# Binder side chains against a RusA-like resolvase

The target was a RusA-like resolvase, and the chain shown may be one domain of it.

Target sequence: MEHLLTVPMPRPPMSANDQRRMHWAAQAKAKKQVGEAVTKLARQAGLSDLGPSVVSVTWYAPDKRRRDTDSLGPFLKAALDGLVQAGVWPDDHSDYVVETRMAINKLQVRNPRIEIKVIETDARSELA

Starting binder, a nanobody numbered sequentially along the chain shown: EVQLVESGGGLVQAGGSLRLSCVASGITIKDAALAWYRQPPGNERDWVATISEFFSDEADSVKGRFTVSRDNAKNTLYLQMNSLEPEDTATYYCWDYYRKIWGQGTLVTVSS

The predicted pose of the binder on its target:
Amino acid sequence: MEHLLTVPMPRPPMSANDQRRMHWAAQAKAKKQVGEAVTKLARQAGLSDLGPSVVSVTWYAPDKRRRDTDSLGPFLKAALDGLVQAGVWPDDHSDYVVETRMAINKLQVRNPRIEIKVIETDARSELA
Amino acid sequence: EVQLVESGGGLVQAGGSLRLSCVASGITIKDAALAWYRQPPGNERDWVATISEFFSDEADSVKGRFTVSRDNAKNTLYLQMNSLEPEDTATYYCWDYYRKIWGQGTLVTVSS
């Protein structure tokens, strides 16, 4: 089953490259911003106690600048922490978060946002 | 019932200023993520600015001229628009990200 959370951030407040240059307090603030937003969204959607899942993050960027897709790594980690905090899984290790995906879409620059898909896998059958 | 009602639009000369308001009912905007979008005549809706309890941001095309803000006590979202240009002519809409609800819009016309 697929769940969609729309994070109303036109750009992630952090990136892999920015973390090396950001002051520690700014890094912590950005992580908290993402985590709290995602926790709230997951609770509003009633997500809890999911099985093993694929987590996919797509940033719909506000411009067509070239960016490395893995720059979303810090955002993804903060988002996973927020999902765990909401009670989606007890932890975000590989028994629960079996795959993560990151993408940047530059074809909707007029409506920037970040979408998180949580795709509960049906491949885990205890009777198989 | 959740409603968003925009006001403050009108006719203004280039270089002028306007302040748009979006009054929310049925929700507490302190806990909401709200945005301004605009739809120029004959075009798609464009993102203008977003504000939530966690952050705020404006589109690059309006940054430095437009400022999004909110008054939680009045349950109202604002867009302060300064140094208006004819290209800012559009219907401006308030949007609630979480509830996926649009306001009815307020028209801004900037004459040269």
């Amino acid at each position: 089953m697929e769940h969609l959370l729309t994070v109303p951030m036109p750009r992630p407040p952090m990136s892999a490259n920015d973390q090396r240059r950001m002051h520690w307090a700014a890094q912590a603030k950005a992580k908290k911003q993402v985590g709290e937003a995602v926790t709230k969204l997951a609770r509003q959607a009633g997500l809890s106690d999911l099985g093993p899942s694929v987590v996919s993050v797509t940033w719909y960027a506000p411009d067509k600048r070239r960016r490395d897709t893995d720059s979303l790594g810090p955002f993804l980690k903060a988002a996973l922490d927020g999902l765990v905090q909401a009670g989606v899984w007890p932890d975000d290790h590989s028994d629960y978060v079996v795959e993560t995906r990151m993408a940047i879409n530059k074809l909707q620059v007029r409506n920037p946002r970040i979408e998180i898909k949580v795709i509960e896998t049906d491949a885990r059958s205890e009777l198989a | 019932e959740v409603q968003l009602v925009e006001s403050g639009g009108g006719l203004v000369q280039a270089g002028g200023s306007l302040r748009l308001s979006c009054v929310a009912s049925g929700i507490t905007i302190k806990d909401a993520a709200l945005a301004w979008y605009r739809q120029p005549p004959g075009n798609e809706r464009d993102w203008v600015a977003t504000i939530s309890e966690f952050f705020s941001d404006e589109a690059d095309s309006v940054k430095g001229r437009f400022t999004v803000s909110r008054d939680n006590a009045k349950n109202t979202l604002y867009l302060q628009m300064n140094s208006l240009e004819p290209e800012d002519t559009a219907t401006y809409y308030c949007w609630d990200y979480y509830r996926k609800i649009w306001g009815q819009g307020t028209l801004v016309t900037v004459s040269s």

Every structure and every outcome below was computed, not measured: each effect came from comparing interface scores produced by a structure prediction model.

## CDR1 and CDR2 beside Lys40 and Arg11

Trial 1 made the substitution Phe54 to Met in CDR2 of the starting design. Phe54 lay against the target's Gln33, Glu36 and Ala37, and its backbone hydrogen-bonded to Gln33. Swap in Met54, and the binder was predicted to end up binding just like the best design so far, which remained the starting design. Met54 kept the backbone bond but only the Gln33 packing, and binder Glu53 lost its salt bridge with the target's Lys40. Methionine is also large and nonpolar, which may be why the change was tolerated.

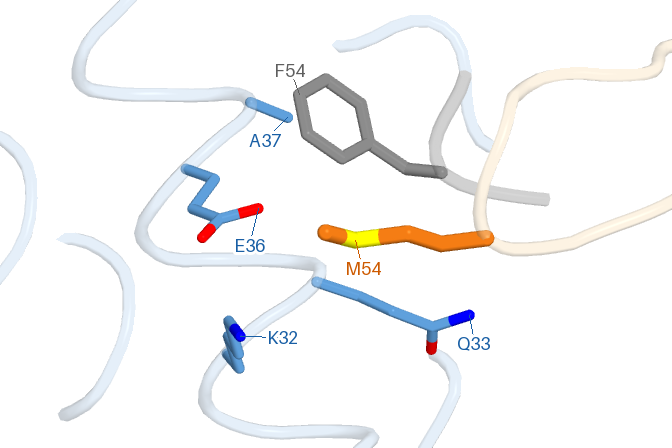
Close-up of Phe54 to Met, with the old side chain in gray, the new one in orange and target residues, including Gln33, Glu36 and Ala37, in blue. Only one of the repeated predictions is pictured each time, with dashes for its possible hydrogen bonds; a bond that most other predictions lack is treated as absent in the text.

Trial 2 made the substitution Asp31 to Trp in CDR1. Asp31 met the target through its backbone, which hydrogen-bonded to Lys40. The Trp31 variant was predicted to engage the target as strongly as the best design so far did, and the starting design stayed in place. The backbone bond to Lys40 survived. Since that bond doesn't come from the side chain, it probably helped position 31 accept a very different residue.

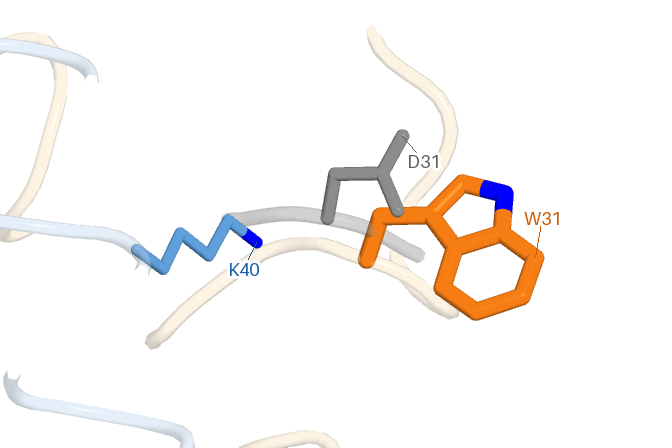
Close-up of Asp31 to Trp, with the target's Lys40 drawn.

Trial 3 made the substitution Asp57 to Arg in CDR2. Asp57 rested against the target's Pro10 and formed a salt bridge with its Arg11. The short version for Asp57 to Arg: likely much worse binding than the best design so far, so Asp57 was kept. The model gave no dependable placement for the variant, leaving no new contacts to read. The likely reason is charge: arginine replaces an attraction to Arg11 with a repulsion.

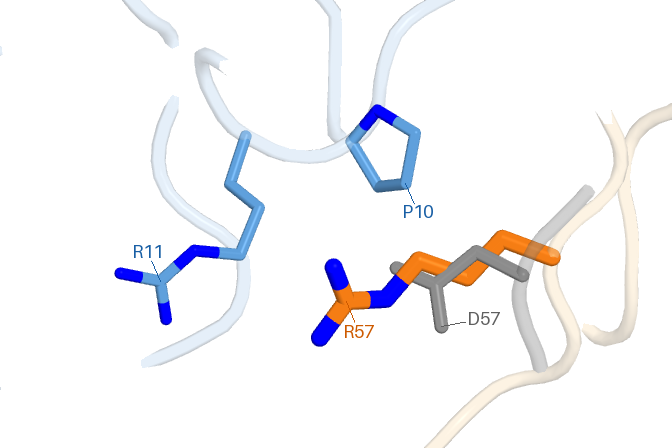
Close-up of Asp57 to Arg, with the target's Pro10 and Arg11 drawn.

Trial 4 made the substitution Ala32 to Lys in CDR1. Ala32 had no steady contact with the target. Ala32 to Lys, when placed in the best design so far, was predicted to leave binding where it was, and the starting design was retained. Lys32 came only faintly near the target's Lys40, while binder Asp57 lost its packing against Pro10. The new side chain probably sat too far out to matter much in either direction.

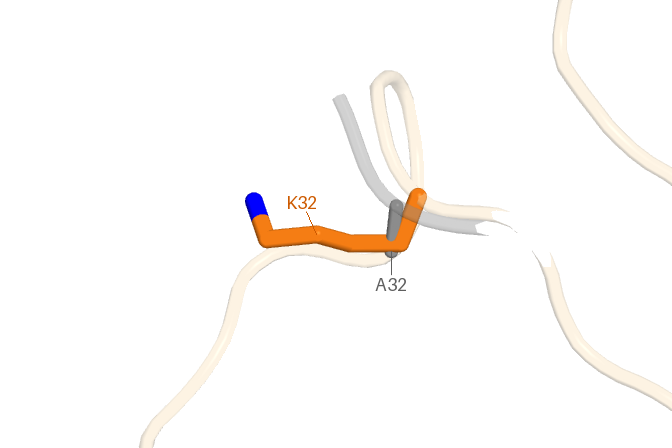
Close-up of Ala32 to Lys, with no target residue close enough to be drawn.

## CDR3 beside Pro8, and the CDR2 tip

Trial 5 combined two substitutions, Glu53 to Leu in CDR2 and Tyr97 to Glu in CDR3. Glu53 formed a salt bridge with the target's Lys40, and Tyr97 lay against its Pro8. If tested, the pair should come out far behind the best design so far, according to the prediction, and neither change was kept. No reliable pose emerged for either new residue. The pair gave up a charge partner for Lys40 and an aromatic surface for Pro8, and either loss could have contributed; the trial can't separate them.

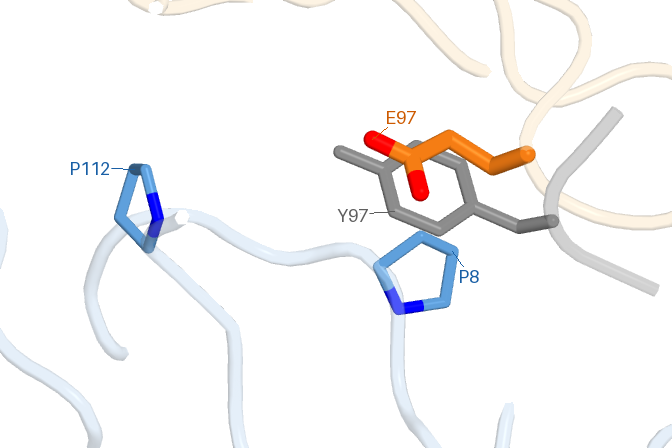
Close-up of Tyr97 to Glu, with the target's Pro8 and Pro112 drawn.

Trial 6 made the substitution Tyr98 to Thr in CDR3. Tyr98 rested against the target's Leu41. Seemingly, the Thr98 variant's predicted affinity for the target, compared with that of the best design so far, was higher, and Thr98 was carried forward. The new residue made only slight contact with the target's Gln44. The listed contacts don't explain the gain, though it suggests that a bulky aromatic side chain wasn't needed here.

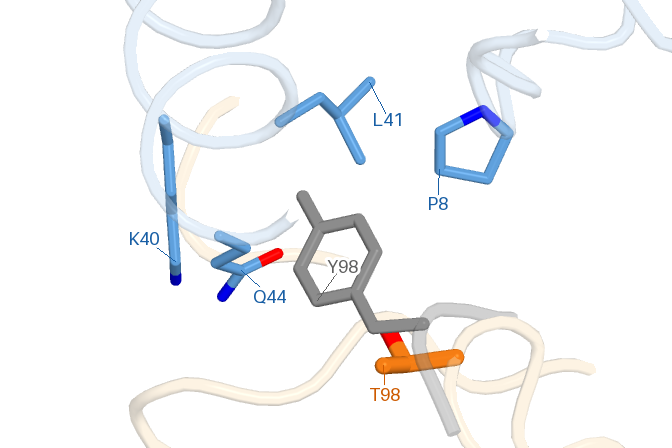
Close-up of Tyr98 to Thr, with the target's Pro8, Lys40, Leu41 and Gln44 drawn.

Trial 7 made the substitution Phe54 to Leu, now in the design carrying Thr98. There Phe54 lay against the target's Glu36, Ala37 and Lys40, with its backbone bonded to Gln33. Swap in Leu54, and the binder was predicted to end up a weaker binder than the best design so far, so Phe54 stayed. The backbone bond remained, but the side chain's packing disappeared, along with the salt bridge between binder Glu53 and Lys40. Leucine's smaller, nonaromatic side chain probably covered this helix less well.

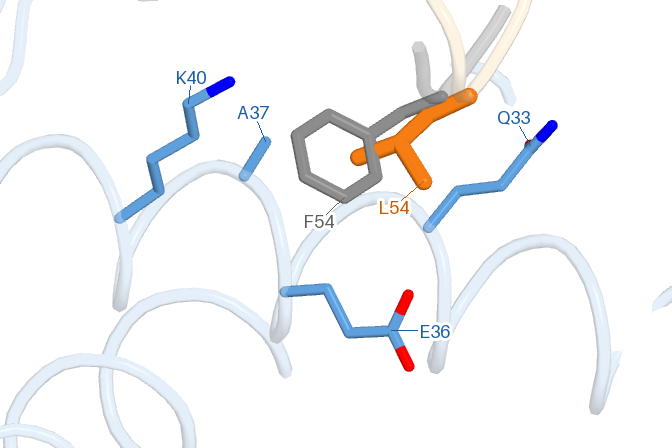
Close-up of Phe54 to Leu, with the target's Gln33, Glu36, Ala37 and Lys40 drawn.

Trial 8 made the substitution Ala32 to Ser in CDR1, at a position with no steady target contact. The Ser32 variant was predicted to engage the target as strongly as the best design so far did, and Ala32 was retained. Ser32 made no steady contact either. A small polar residue in place of a small nonpolar one probably changed little because the position lay away from the target.

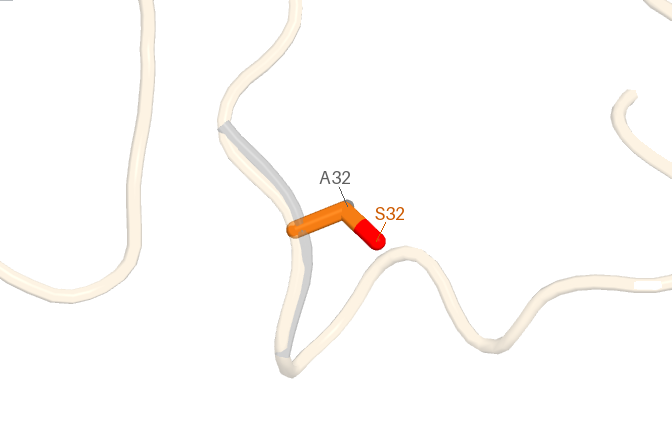
Close-up of Ala32 to Ser, with no target residue close enough to be drawn.

Trial 9 made the substitution Tyr97 to Pro in CDR3, where Tyr97 lay against the target's Pro8. The short version for Tyr97 to Pro: likely worse binding than the best design so far, and Tyr97 was kept. Pro97 still reached Pro8. Elsewhere, however, binder Tyr37 lost its hydrogen bond to Asn111, Asp46 its packing on Arg110, and Trp47 its backbone bond to Arg110. Proline's rigidity may have disturbed how the binder settled, though the contacts can't prove it.

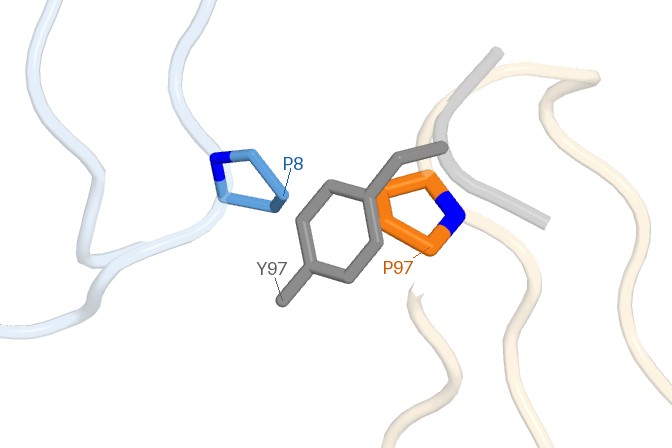
Close-up of Tyr97 to Pro, with the target's Pro8 drawn.

Trial 10 combined Ser56 to Lys in CDR2 with Tyr97 to Trp in CDR3. Ser56 had no steady target contact, while Tyr97 lay against Pro8. The two substitutions, when placed in the best design so far, were predicted to shift binding to the target favorably and by a large margin, and both were carried forward. Trp97 reached the target's Thr6, Pro8 and Arg113, and binder Thr50 also met Pro8, while Ala33 let go of it. Lys56 still touched nothing steadily. Tryptophan's larger aromatic surface may account for the gain, but this pair alone can't assign the credit.

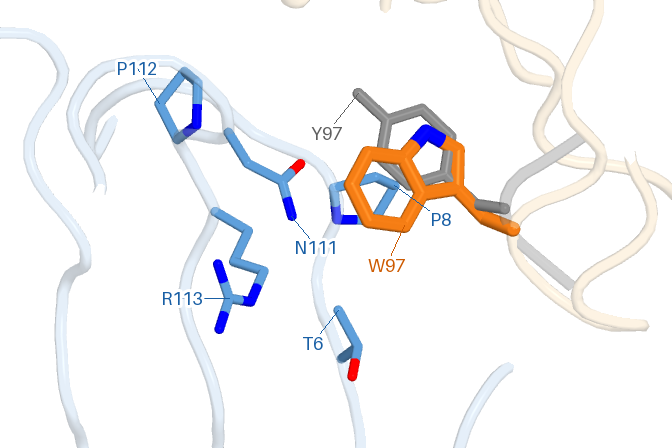
Close-up of Tyr97 to Trp, with the target's Thr6, Pro8, Asn111, Pro112 and Arg113 drawn.

## Position 97 and the Phe54–Phe55 pair

Trial 11 made the single substitution Trp97 to Tyr, leaving Lys56 and Thr98 in place. Trp97 lay against Thr6, Pro8 and Arg113 of the target. If tested, the Tyr97 variant should come out far behind the best design so far, the model predicted, so Trp97 stayed. Tyr97 retained only Pro8, which binder Ala33 touched again. With Lys56 unchanged, this points to Trp97 as a main source of the earlier predicted gain, probably through its greater aromatic surface.

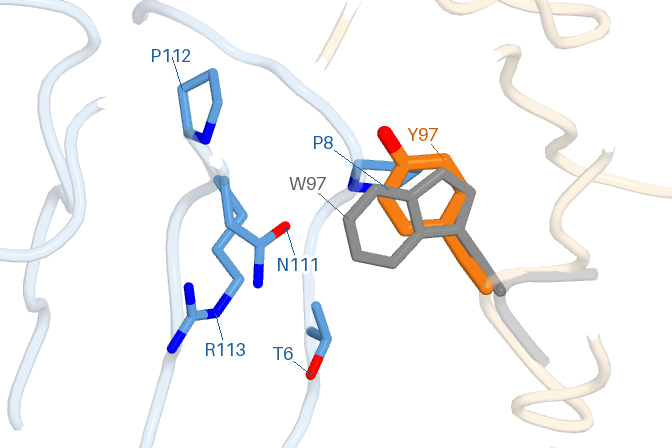
Close-up of Trp97 to Tyr, with the target's Thr6, Pro8, Asn111, Pro112 and Arg113 drawn.

Trial 12 combined Phe54 to Leu with Phe55 to Tyr in CDR2. Phe54 covered Glu36, Ala37 and Lys40 and bonded to Gln33 through its backbone; Phe55 lay against the target's Pro8 and Met9. Seemingly, the double variant's predicted affinity, compared with that of the best design so far, was far lower, and both phenylalanines were kept. Leu54 retained the backbone bond and its contacts with Glu36 and Ala37, but not Lys40. Tyr55 kept Met9 but lost Pro8, as did binder Thr50. Reduced nonpolar contact probably contributed, with the shares of the two changes unresolved.

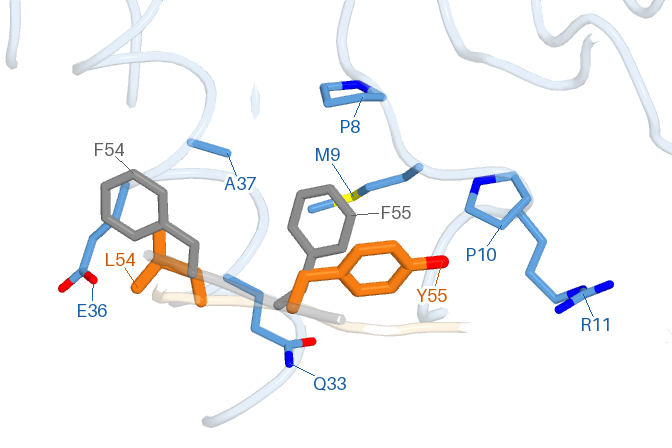
Close-up of Phe54 to Leu and Phe55 to Tyr, with target residues including Pro8, Met9, Gln33, Glu36 and Ala37 drawn.

Trial 13 combined Phe54 to Leu with Phe55 to Gly, starting from the same phenylalanine contacts. Swap in both, and the binder was predicted to end up much weaker than the best design so far, which again stood unchanged. Leu54 kept its backbone bond to Gln33 and lay against Met9 and Ala37. Gly55 touched nothing steadily, although binder Ala33 gained Pro8. Glycine has no side chain to cover Pro8 and Met9, a likely part of the loss, but the pair doesn't isolate it.

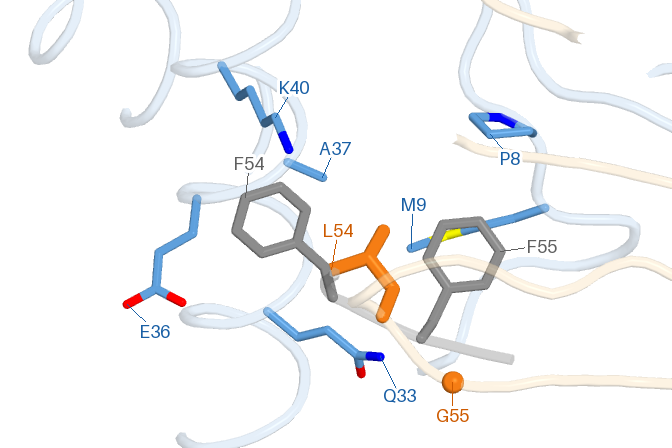
Close-up of Phe54 to Leu and Phe55 to Gly, with target residues including Pro8, Met9, Gln33, Ala37 and Lys40 drawn.

Trial 14 combined Lys30 to Ser in CDR1 with Trp97 to Tyr in CDR3. Lys30 had no steady target contact, whereas Trp97 met Thr6, Pro8 and Arg113. The double variant was predicted to engage the target much less strongly than the best design so far did, and neither substitution was kept. Ser30 made no steady contact, and Tyr97 kept only Pro8. Binder Ala33 gained Pro8, and Asp60 gained a salt bridge with the target's Arg65. The smaller aromatic at 97 probably contributed, as its solo trial suggested; the effect of Ser30 remained unknown.

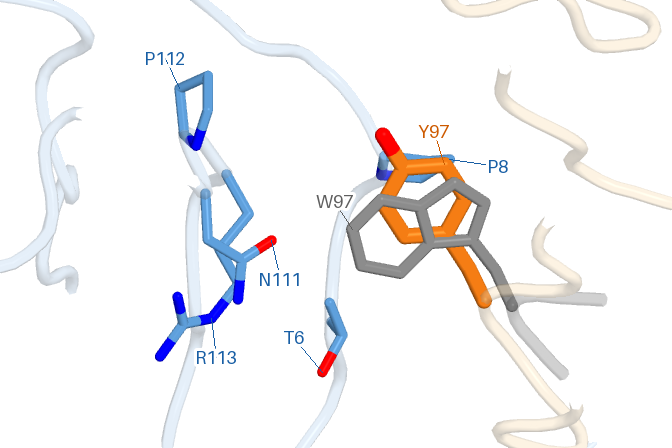
Close-up of Trp97 to Tyr, with the target's Thr6, Pro8, Asn111, Pro112 and Arg113 drawn.

## The CDR2 tip with its CDR1 and CDR3 neighbors

Trial 15 combined Phe54 to Lys with Phe55 to Glu. The old residues covered Glu36, Ala37 and Lys40 on one side and Pro8 and Met9 on the other. The short version for this pair: likely much worse binding than the best design so far, and both phenylalanines stayed. The model couldn't place either new residue dependably. Exchanging two nonpolar aromatics for charged side chains probably suited these surfaces poorly, but the two effects can't be separated.

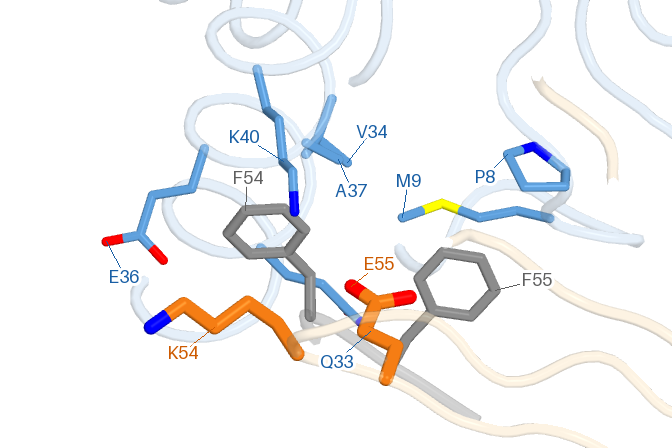
Close-up of Phe54 to Lys and Phe55 to Glu, the variant laid onto the earlier design's pose, with target residues including Pro8, Met9, Glu36, Ala37 and Lys40 drawn.

Trial 16 combined Asp31 to Ser in CDR1 with Phe55 to Ser in CDR2. Asp31 held Lys40 through a backbone hydrogen bond, and Phe55 lay against Pro8 and Met9. The two substitutions, when placed in the best design so far, were predicted to shift binding unfavorably, and neither was kept. Ser31 preserved the backbone bond, while Ser55 made only weak contact with Met9 and Gln33. The small, polar Ser55 is a plausible source of the loss, though Ser31 wasn't tested alone.

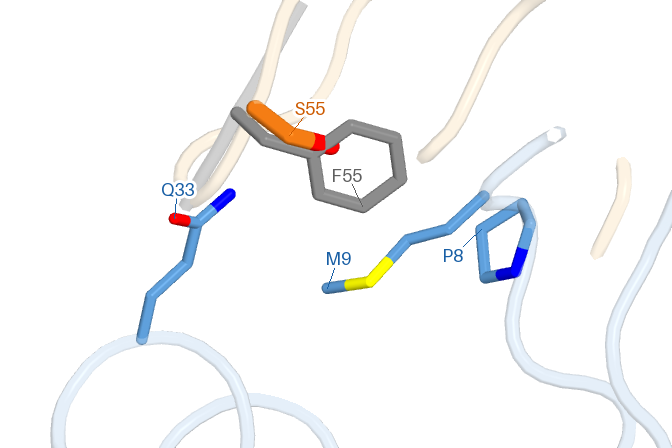
Close-up of Phe55 to Ser, with the target's Pro8, Met9 and Gln33 drawn.

Trial 17 combined Asp31 to His in CDR1 with Thr98 to Ile in CDR3. Asp31 kept its backbone bond to Lys40, and Thr98 lightly met Gln44. If tested, the double variant should come out far behind the best design so far, by the model's prediction, and Asp31 and Thr98 were retained. His31 had only slight contact with Lys40 and Gln44, without the backbone bond; Ile98 grazed Leu41 and Gln44. Losing that bond may have mattered, but the contacts don't fully explain so large a drop or divide it between the changes.

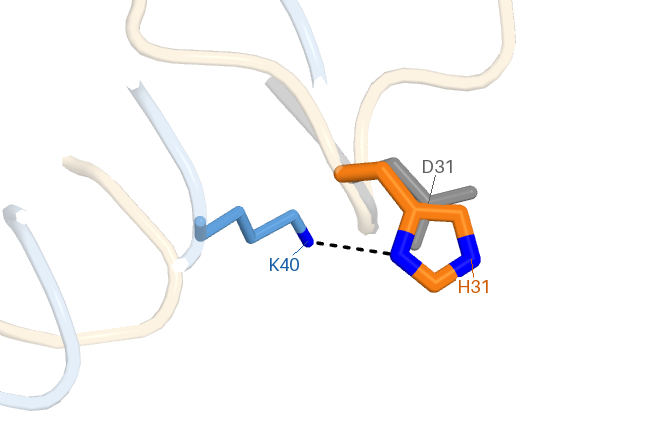
Close-up of Asp31 to His, with the target's Lys40 drawn.

Trial 18 combined Ala33 to Leu in CDR1 with Phe55 to Val in CDR2. Ala33 touched Pro8 lightly, and Phe55 lay against Pro8 and Met9. Seemingly, the double variant's predicted affinity, compared with that of the best design so far, was far lower, so neither substitution was kept. Leu33 gained packing on Pro8 and Leu41, and Asp31 gained a salt bridge with Lys40, yet Val55 retained only Met9. Valine's smaller, nonaromatic surface may have contributed, but the added contacts leave the size of the loss unexplained.

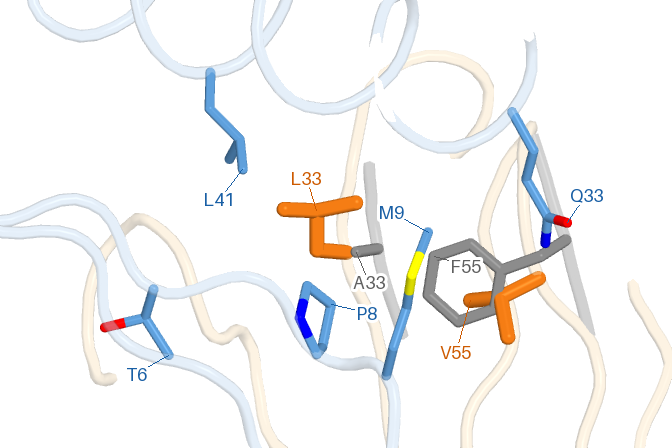
Close-up of Phe55 to Val and Ala33 to Leu, with the target's Thr6, Pro8, Met9, Gln33 and Leu41 drawn.

## The complete interface

The overall best was the design from trial 10, carrying Lys56, Trp97 and Thr98, and predicted to bind far better than the starting design: EVQLVESGGGLVQAGGSLRLSCVASGITIKDAALAWYRQPPGNERDWVATISEFFKDEADSVKGRFTVSRDNAKNTLYLQMNSLEPEDTATYYCWDWTRKIWGQGTLVTVSS

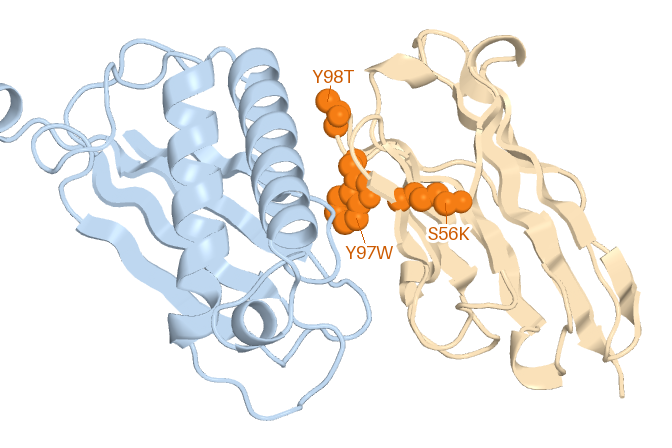
The whole final complex, with the target in pale blue, the binder in pale orange and the side chains that differ from the start as orange spheres.

## What this target wants from a binder

The predictions favor a broad aromatic residue at position 97, facing the target's Thr6, Pro8 and Arg113. Tryptophan is the clearest choice: returning to tyrosine alone cost much of the predicted strength. Proline was worse than tyrosine, and glutamate failed alongside a second change.

Position 54 favors a large nonpolar side chain over the target's Glu36, Ala37 and Lys40. Phenylalanine beat leucine, while methionine matched it in the starting design. Phenylalanine also looks best at 55, beside Pro8 and Met9; tyrosine, glycine, glutamate, serine and valine all accompanied losses, but never as single changes.

An acidic residue is favored at 57, near Arg11, and arginine there is best avoided. In the final model, Asp60 holds the salt bridge to Arg11. Glu53 pairs with Lys40, though its own importance remains unsettled. At 31, the backbone bond to Lys40 seems worth keeping; tryptophan was tolerated, while histidine was tried only in a losing pair.

Threonine is favored over tyrosine at 98. Position 32 tolerated lysine and serine, and the separate value of Lys56 is unknown. Framework residues Tyr37, Asp46 and Trp47 meet Asn111, Arg110 and the nearby prolines in the final model. They were never varied, so keeping them is a cautious choice, not a tested rule.